Interviewer: The target is a bacterial nucleotidyltransferase: MAALGRALALPEDDITRDASIQRFEFSMELAWKVSKRWLGTDTSAPKQVIREMGQAGLISDVVLWLEAIDQRNLSSHTYNEDLAREVYAFASGFLPELQSLLDRVQQP

The starting minibinder is: SDDDDDDLDELIAELEELMRQMERQIEKLEKRIKALEEAAEDEEDGEKKARLKRIVAFLIDNIADLRSDIKLAKYIIRIVEERRQ

Here is the predicted structure of the unmutated complex.
């Protein structure tokens, strides 16, 4: 019962979580570089860039994007399993927002 | 104008480095898939075997997503290169 449930979860949680977090990190970096170029901003402060993206209409949920920056920072500095699961859950739900931004930067 | 060209060159270089990092991740995942497929083939427990195959399927999808991100980076580089013309 409980042992079977834990056995089914362990390898999938560790390996798939790592791959998802890594892809999230790459996708955030791609979005960041593209958005700075689109905005023409010289600021390097990530949260300020996010606010400017909202002002320019590139994103609609500024608060969610600010959380994405915090989650990206957490993924680089912790091996705590509860935090890793939090980042994984966030990353999985955030990918549509990343795709929406990337679609918009291809338009005038 | 010269400042604009330097900024575009910097963006291209950064996107090329990001693409190299994504390619290295794909190579890492392909090696992991091969090892997992071999483990699944040797596994006698049906539930453990099924879990290994689900992980493989997930990693294959993850690689496809990374390749899509690489295609987007290449497209942006092409657009930036064309504007320099």
């Amino acid at each position: 019962m409980a042992a079977l449930g834990r056995a089914l979860a362990l390898p999938e949680d560790d390996i798939t979580r790592d791959a998802s977090i890594q892809r999230f990190e790459f996708s955030m970096e791609l979005a960041w570089k593209v958005s700075k170029r689109w905005l023409g901003t010289d600021t390097s402060a990530p949260k300020q860039v996010i606010r400017e993206m909202g002002q320019a209409g590139l994103i609609s949920d500024v608060v969610l994007w600010l959380e994405a920056i915090d989650q990206r920072n957490l993924s680089s500095h912790t091996y705590n399993e509860d935090l890793a699961r939090e980042v994984y859950a966030f990353a999985s739900g955030f990918l549509p927002e990343l795709q929406s931004l990337l679609d918009r930067v291809q338009q005038p | 104008s010269d400042d604009d060209d330097d900024d575009l060159d910097e963006l291209i270089a950064e996107l090329e480095e990001l693409m190299r990092q994504m390619e290295r991740q794909i190579e890492k995942l392909e090696k992991r898939i091969k090892a997992l497929e071999e483990a699944a083939e040797d596994e006698e427990d049906g539930e453990k075997k099924a879990r290994l195959k689900r992980i493989v399927a997930f990693l294959i999808d993850n690689i496809a997503d990374l390749r899509s991100d690489i295609k987007l980076a290449k497209y942006i580089i092409r657009i930036v290169e064309e504007r320099r013309q």

All structures and binding outcomes here are computed predictions, not measurements.

What does N62E do in the binder's second helix?

Designer: It is expected to hurt, so the starting design remains the template. Asn62 rests against the target's Ala19 and hydrogen bonds to its backbone. Glutamate only grazes Ala19, Ser20 and Arg23. Losing that bond is a plausible cause, since a carboxylate cannot donate a hydrogen bond as an amide can.

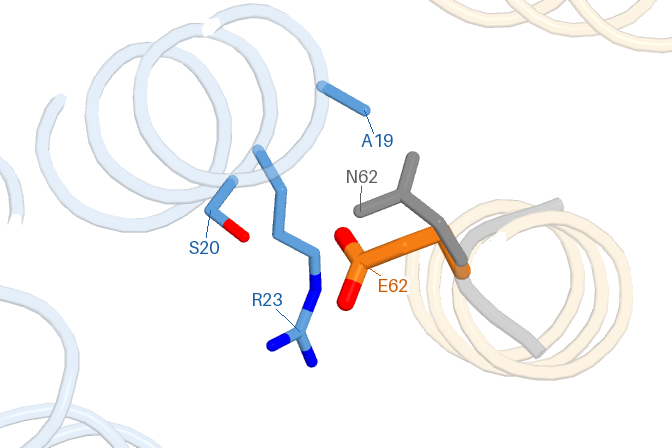
N62E beside target Ala19, Ser20 and Arg23, with the old side chain gray, the new one orange and target residues blue. Only one of the repeated predictions is pictured each time, with dashes for its possible hydrogen bonds; a bond that most other predictions lack is treated as absent in the text.

Interviewer: What about F58M, a turn earlier in that helix?

Designer: This candidate underperforms in silico and is dropped. Both side chains lie against the target's Thr16, so the contacts alone don't explain it. A rigid, flat ring may cover that surface better than flexible methionine.

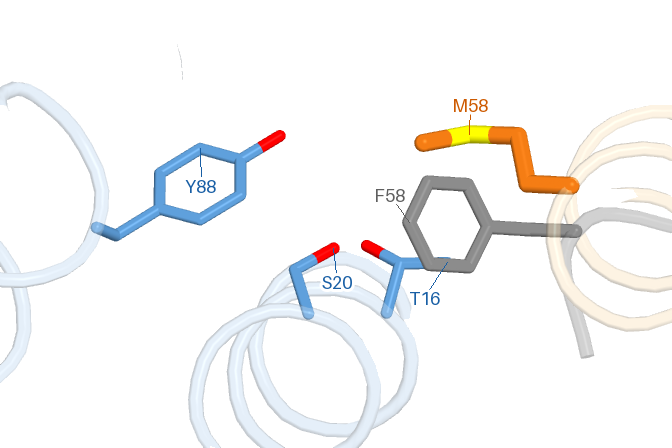
F58M with target Thr16, Ser20 and Tyr88.

Interviewer: And F58P+D69L, both in the second helix?

Designer: The pair is expected to hurt badly, and no reliable complex is predicted. In the template, Phe58 covers the target's Thr16, while Asp69 forms a salt bridge with its Arg23 and a hydrogen bond with its Ser27. Proline tends to break helices and leucine can make neither polar interaction, so either could be responsible.

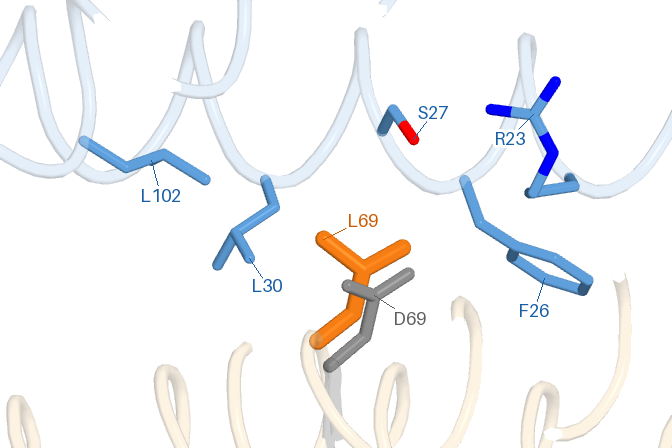
D69L among target Arg23, Phe26, Ser27, Leu30 and Leu102.

Interviewer: How does E14D+E47K fare, with a substitution in each helix?

Designer: It makes no real difference in silico, and the template stays. Asp14, though shorter than glutamate, keeps the contact and salt bridge with the target's Lys33. Position 47 has no lasting contact with the target as either residue.

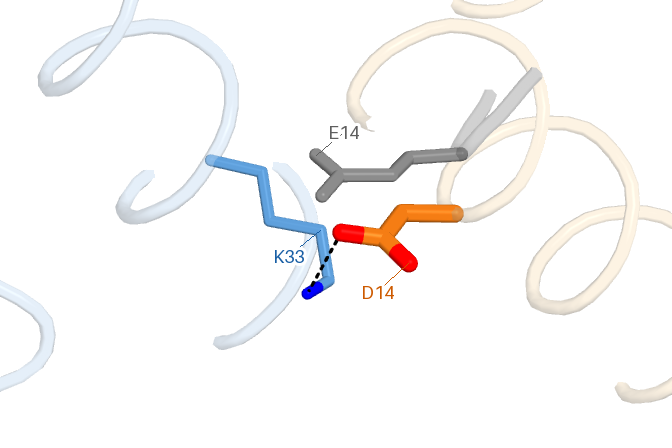
E14D next to target Lys33.

Interviewer: What happens with L11F+L72V, again one in each helix?

Designer: This candidate outperforms the template in silico and replaces it. Leu11 lies against the target's Lys33 and Arg37, and the larger Phe11 also reaches Val34. Val72 keeps leucine's contacts with the target's Leu102 and Gln106 and adds Leu30. Broader hydrophobic contact probably explains the gain, though neither substitution can be credited alone.

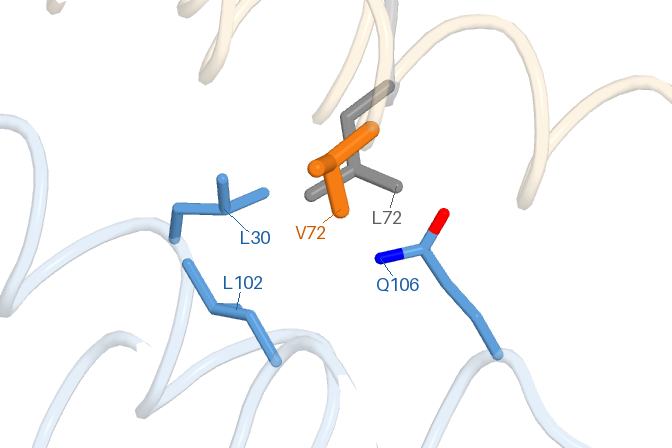
L72V with target Leu30, Leu102 and Gln106.

Interviewer: What does L66N do, midway along the second helix?

Designer: The prediction is essentially unchanged, and Leu66 stays. Leucine leans on the target's Arg23, whereas polar asparagine only brushes Arg23 and Phe26. That hydrophobic contact seems to contribute little.

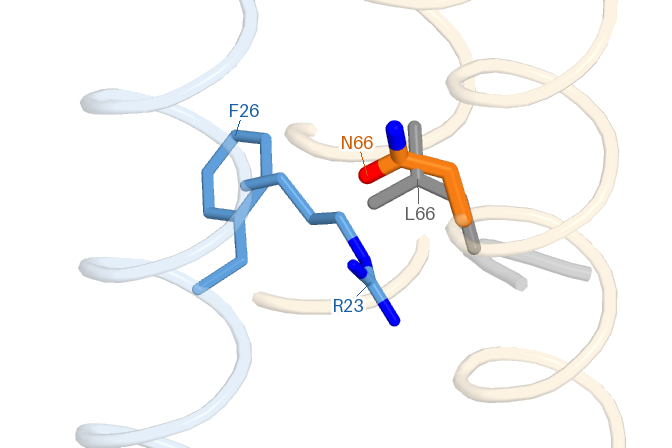
L66N near target Arg23 and Phe26.

Interviewer: And A73L, further along the same helix?

Designer: It is expected to hurt and is not kept. Ala73 hardly meets the target's Leu30. Leucine presses against it, and the binder's Ile76 and Ile79 gain contacts with target Leu102 and Gln106. However, the binder's Asp69 loses its hydrogen bond to Ser27, Val72 leaves Leu30, and Leu15 leaves Lys33. The extra bulk appears to shift the binder out of its fit.

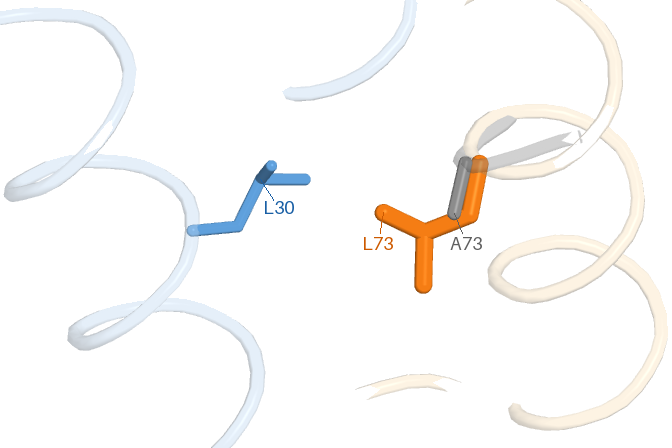
A73L beside target Leu30, with the old binder laid onto the new pose.

Interviewer: What comes of N62E+D69S, both in the second helix?

Designer: The candidate underperforms in silico, so the template holds. Glu62 forms a salt bridge with the target's Arg23 but gives up the backbone bond to Ala19. Ser69 loses aspartate's salt bridge to Arg23 and hydrogen bond to Ser27, and only skims Ser27 and Leu30. The new charge pair apparently cannot cover those losses. N62E is also unfavorable alone, so the serine's share is unclear.

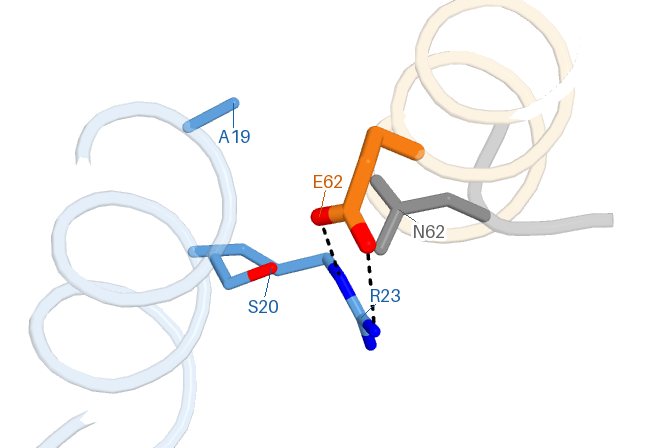
N62E with target Ala19, Ser20 and Arg23.

Interviewer: How about F11L+N62K?

Designer: It underperforms severely in silico, with no trustworthy placement on the target, and is discarded. It removes both the ring lying against target Lys33, Val34 and Arg37 and the amide bonded to Ala19. The starting design accommodates Leu11, so suspicion falls on Lys62, whose positive charge could repel the target's Arg23, but the pair does not isolate it.

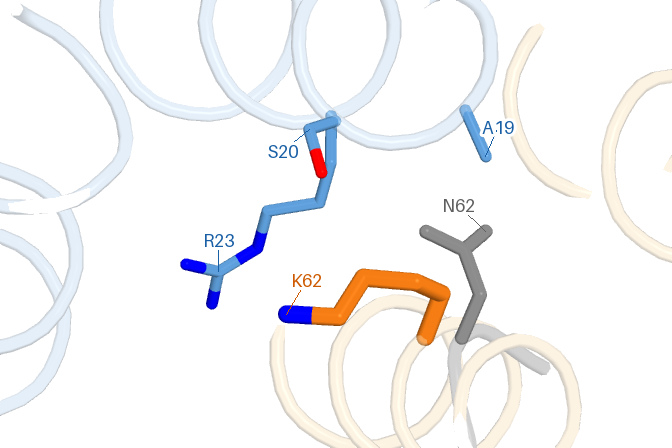
N62K near target Ala19, Ser20 and Arg23.

Interviewer: What does L15F do in the first helix?

Designer: It is expected neither to help nor to hurt, and Leu15 remains. Leucine touches the target's Lys33, and phenylalanine extends to Leu30 and Val34 as well. Meanwhile the binder's Phe11 loses contact with Lys33, so the neighboring rings may be competing for the same surface.

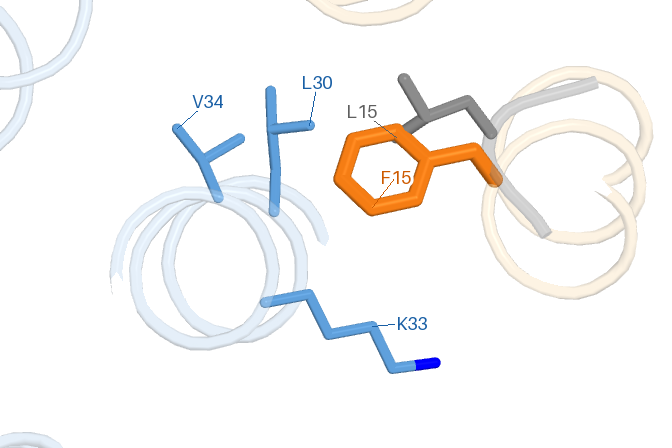
L15F against target Leu30, Lys33 and Val34.

Interviewer: And F11Y, a turn earlier?

Designer: This substitution is expected to help, and the candidate becomes the template. Tyrosine gives up phenylalanine's contact with the target's Val34, but still lies along Lys33 and Arg37 and adds a hydrogen bond to the Lys33 backbone. The ring suits the hydrocarbon stems of those charged side chains, and the hydroxyl's new bond probably supplies the gain.

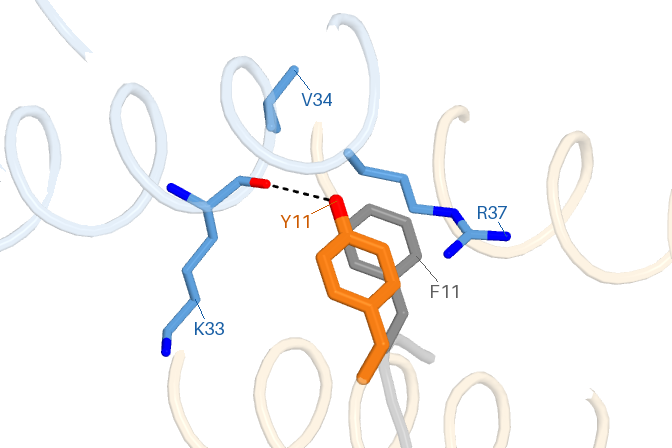
F11Y with target Lys33, Val34 and Arg37.

Interviewer: What about I55S, early in the second helix?

Designer: In silico it is a draw, so Ile55 stays. Isoleucine touches the target's Glu12, Ile15 and Thr16, while little serine keeps only Glu12. This edge of the interface seems tolerant of lost bulk.

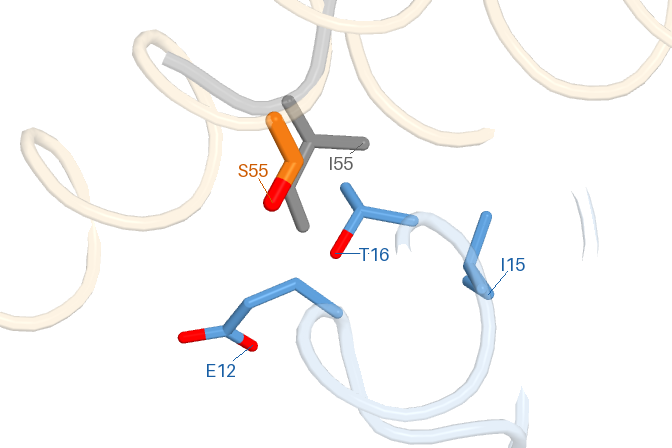
I55S near target Glu12, Ile15 and Thr16.

Interviewer: How does D65G fare, in the middle of that helix?

Designer: It outperforms the template in silico and is carried forward. Asp65 lies against the target's Arg23 and forms a salt bridge with it. Glycine has almost no contact there, but the binder's Asn62 now meets Arg23. Removing the side chain may let the arginine settle better. That is tentative, because losing a salt bridge and putting glycine in a helix are both usually costly.

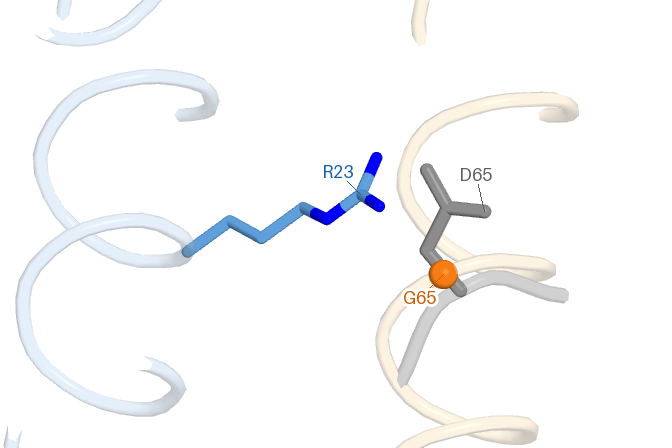
D65G beside target Arg23.

Interviewer: What do D5L+R67E do?

Designer: Their predicted effect is negligible, and they are not adopted. Position 5, at the start of the first helix, and position 67, in the second, make no persistent target contact before or after, which may be why even changes of charge go unnoticed.

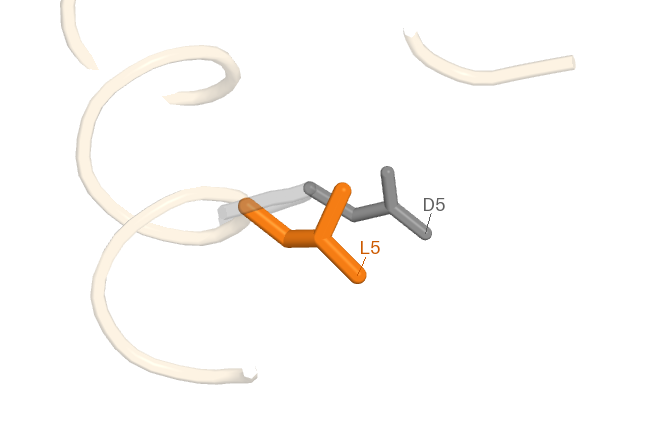
D5L, with no target residue close enough to be drawn.

Interviewer: And V80T, near the end of the second helix?

Designer: The candidate performs on a par with the template in silico, so valine stays. Val80 only grazes the target's Arg37, and the similarly sized but polar threonine makes no regular contact. There seems to be little to lose here.

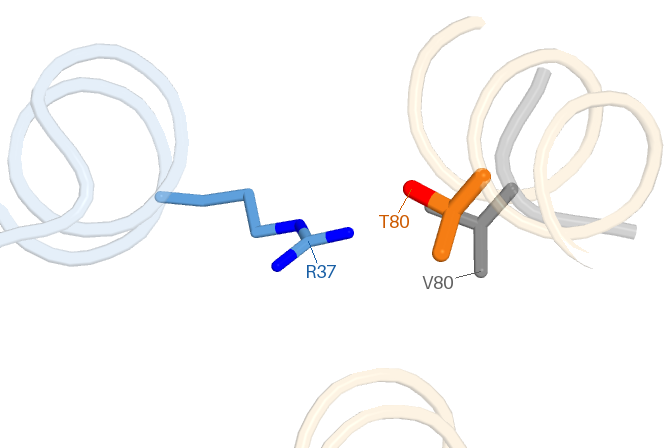
V80T near target Arg37.

Interviewer: What about L8G+I79R, one in each helix?

Designer: No appreciable change is expected, and the template is retained. Position 8 has only glancing contact with the target's Arg37 as either leucine or glycine. Neither Ile79 nor Arg79 engages the target consistently, so both positions look peripheral.

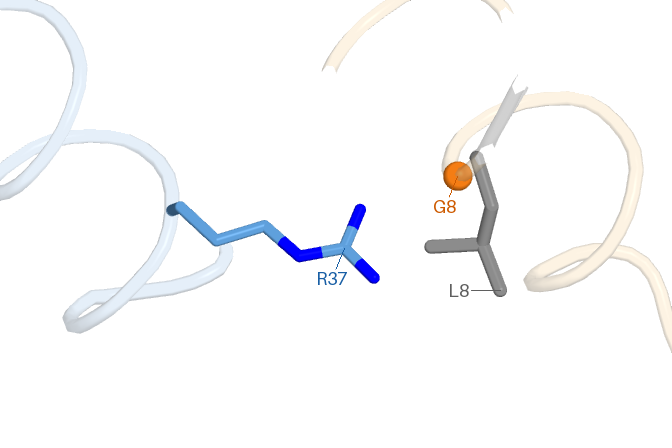
L8G near target Arg37.

Interviewer: Which design comes out best overall?

Designer: The one carrying L11Y+D65G+L72V relative to the start. It outperforms the starting design in silico by a wide margin, and its interface is predicted with confidence.

Its sequence is: SDDDDDDLDEYIAELEELMRQMERQIEKLEKRIKALEEAAEDEEDGEKKARLKRIVAFLIDNIAGLRSDIKVAKYIIRIVEERRQ

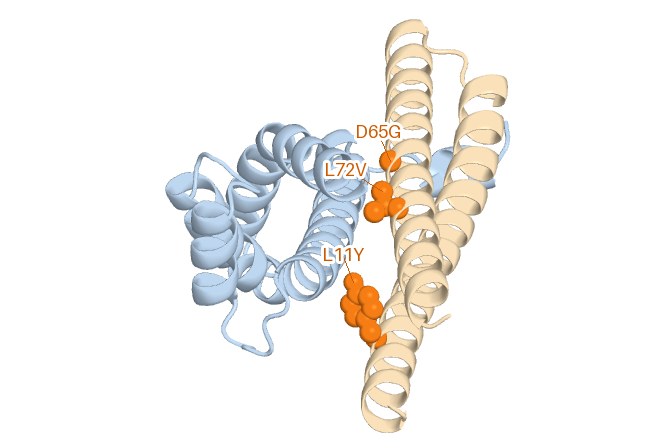
The whole final complex, with the target pale blue, the binder pale orange and side chains that differ from the start as orange spheres.

Interviewer: So what does this target want from a binder?

Designer: The predictions favor two helices with hydrophobic side chains and well-placed hydrogen bonds. On the first, they favor tyrosine at 11, lying along the target's Lys33 and Arg37 and bonding to the backbone. Either acid at 14 can pair with Lys33. The binder's Leu18, Gln21, Met22 and Gln25 gather around the target's Phe26, though no candidate tests them.

On the second helix, the predictions favor phenylalanine over methionine at 58, against the target's Thr16, and asparagine at 62 for the backbone bond to Ala19. They prefer glycine to aspartate at 65, facing Arg23. Asp69 looks worth keeping, although it is only ever changed alongside another residue. In the final model it bonds to the target's Ser27 and touches Leu30, without its earlier salt bridge. Val72, which arrives as part of a pair, offers a compact hydrophobic fit against target Leu30, Leu102 and Gln106. Beyond it, the untested Tyr75 bonds to the backbone of Gln106 and Ile76 meets Val34.

The predictions argue against a charged residue at 62, extra bulk at 73 and, less certainly, proline within the second helix. Positions 15, 55 and 66 tolerate the substitutions tried, and changes away from the interface bring no predicted gain.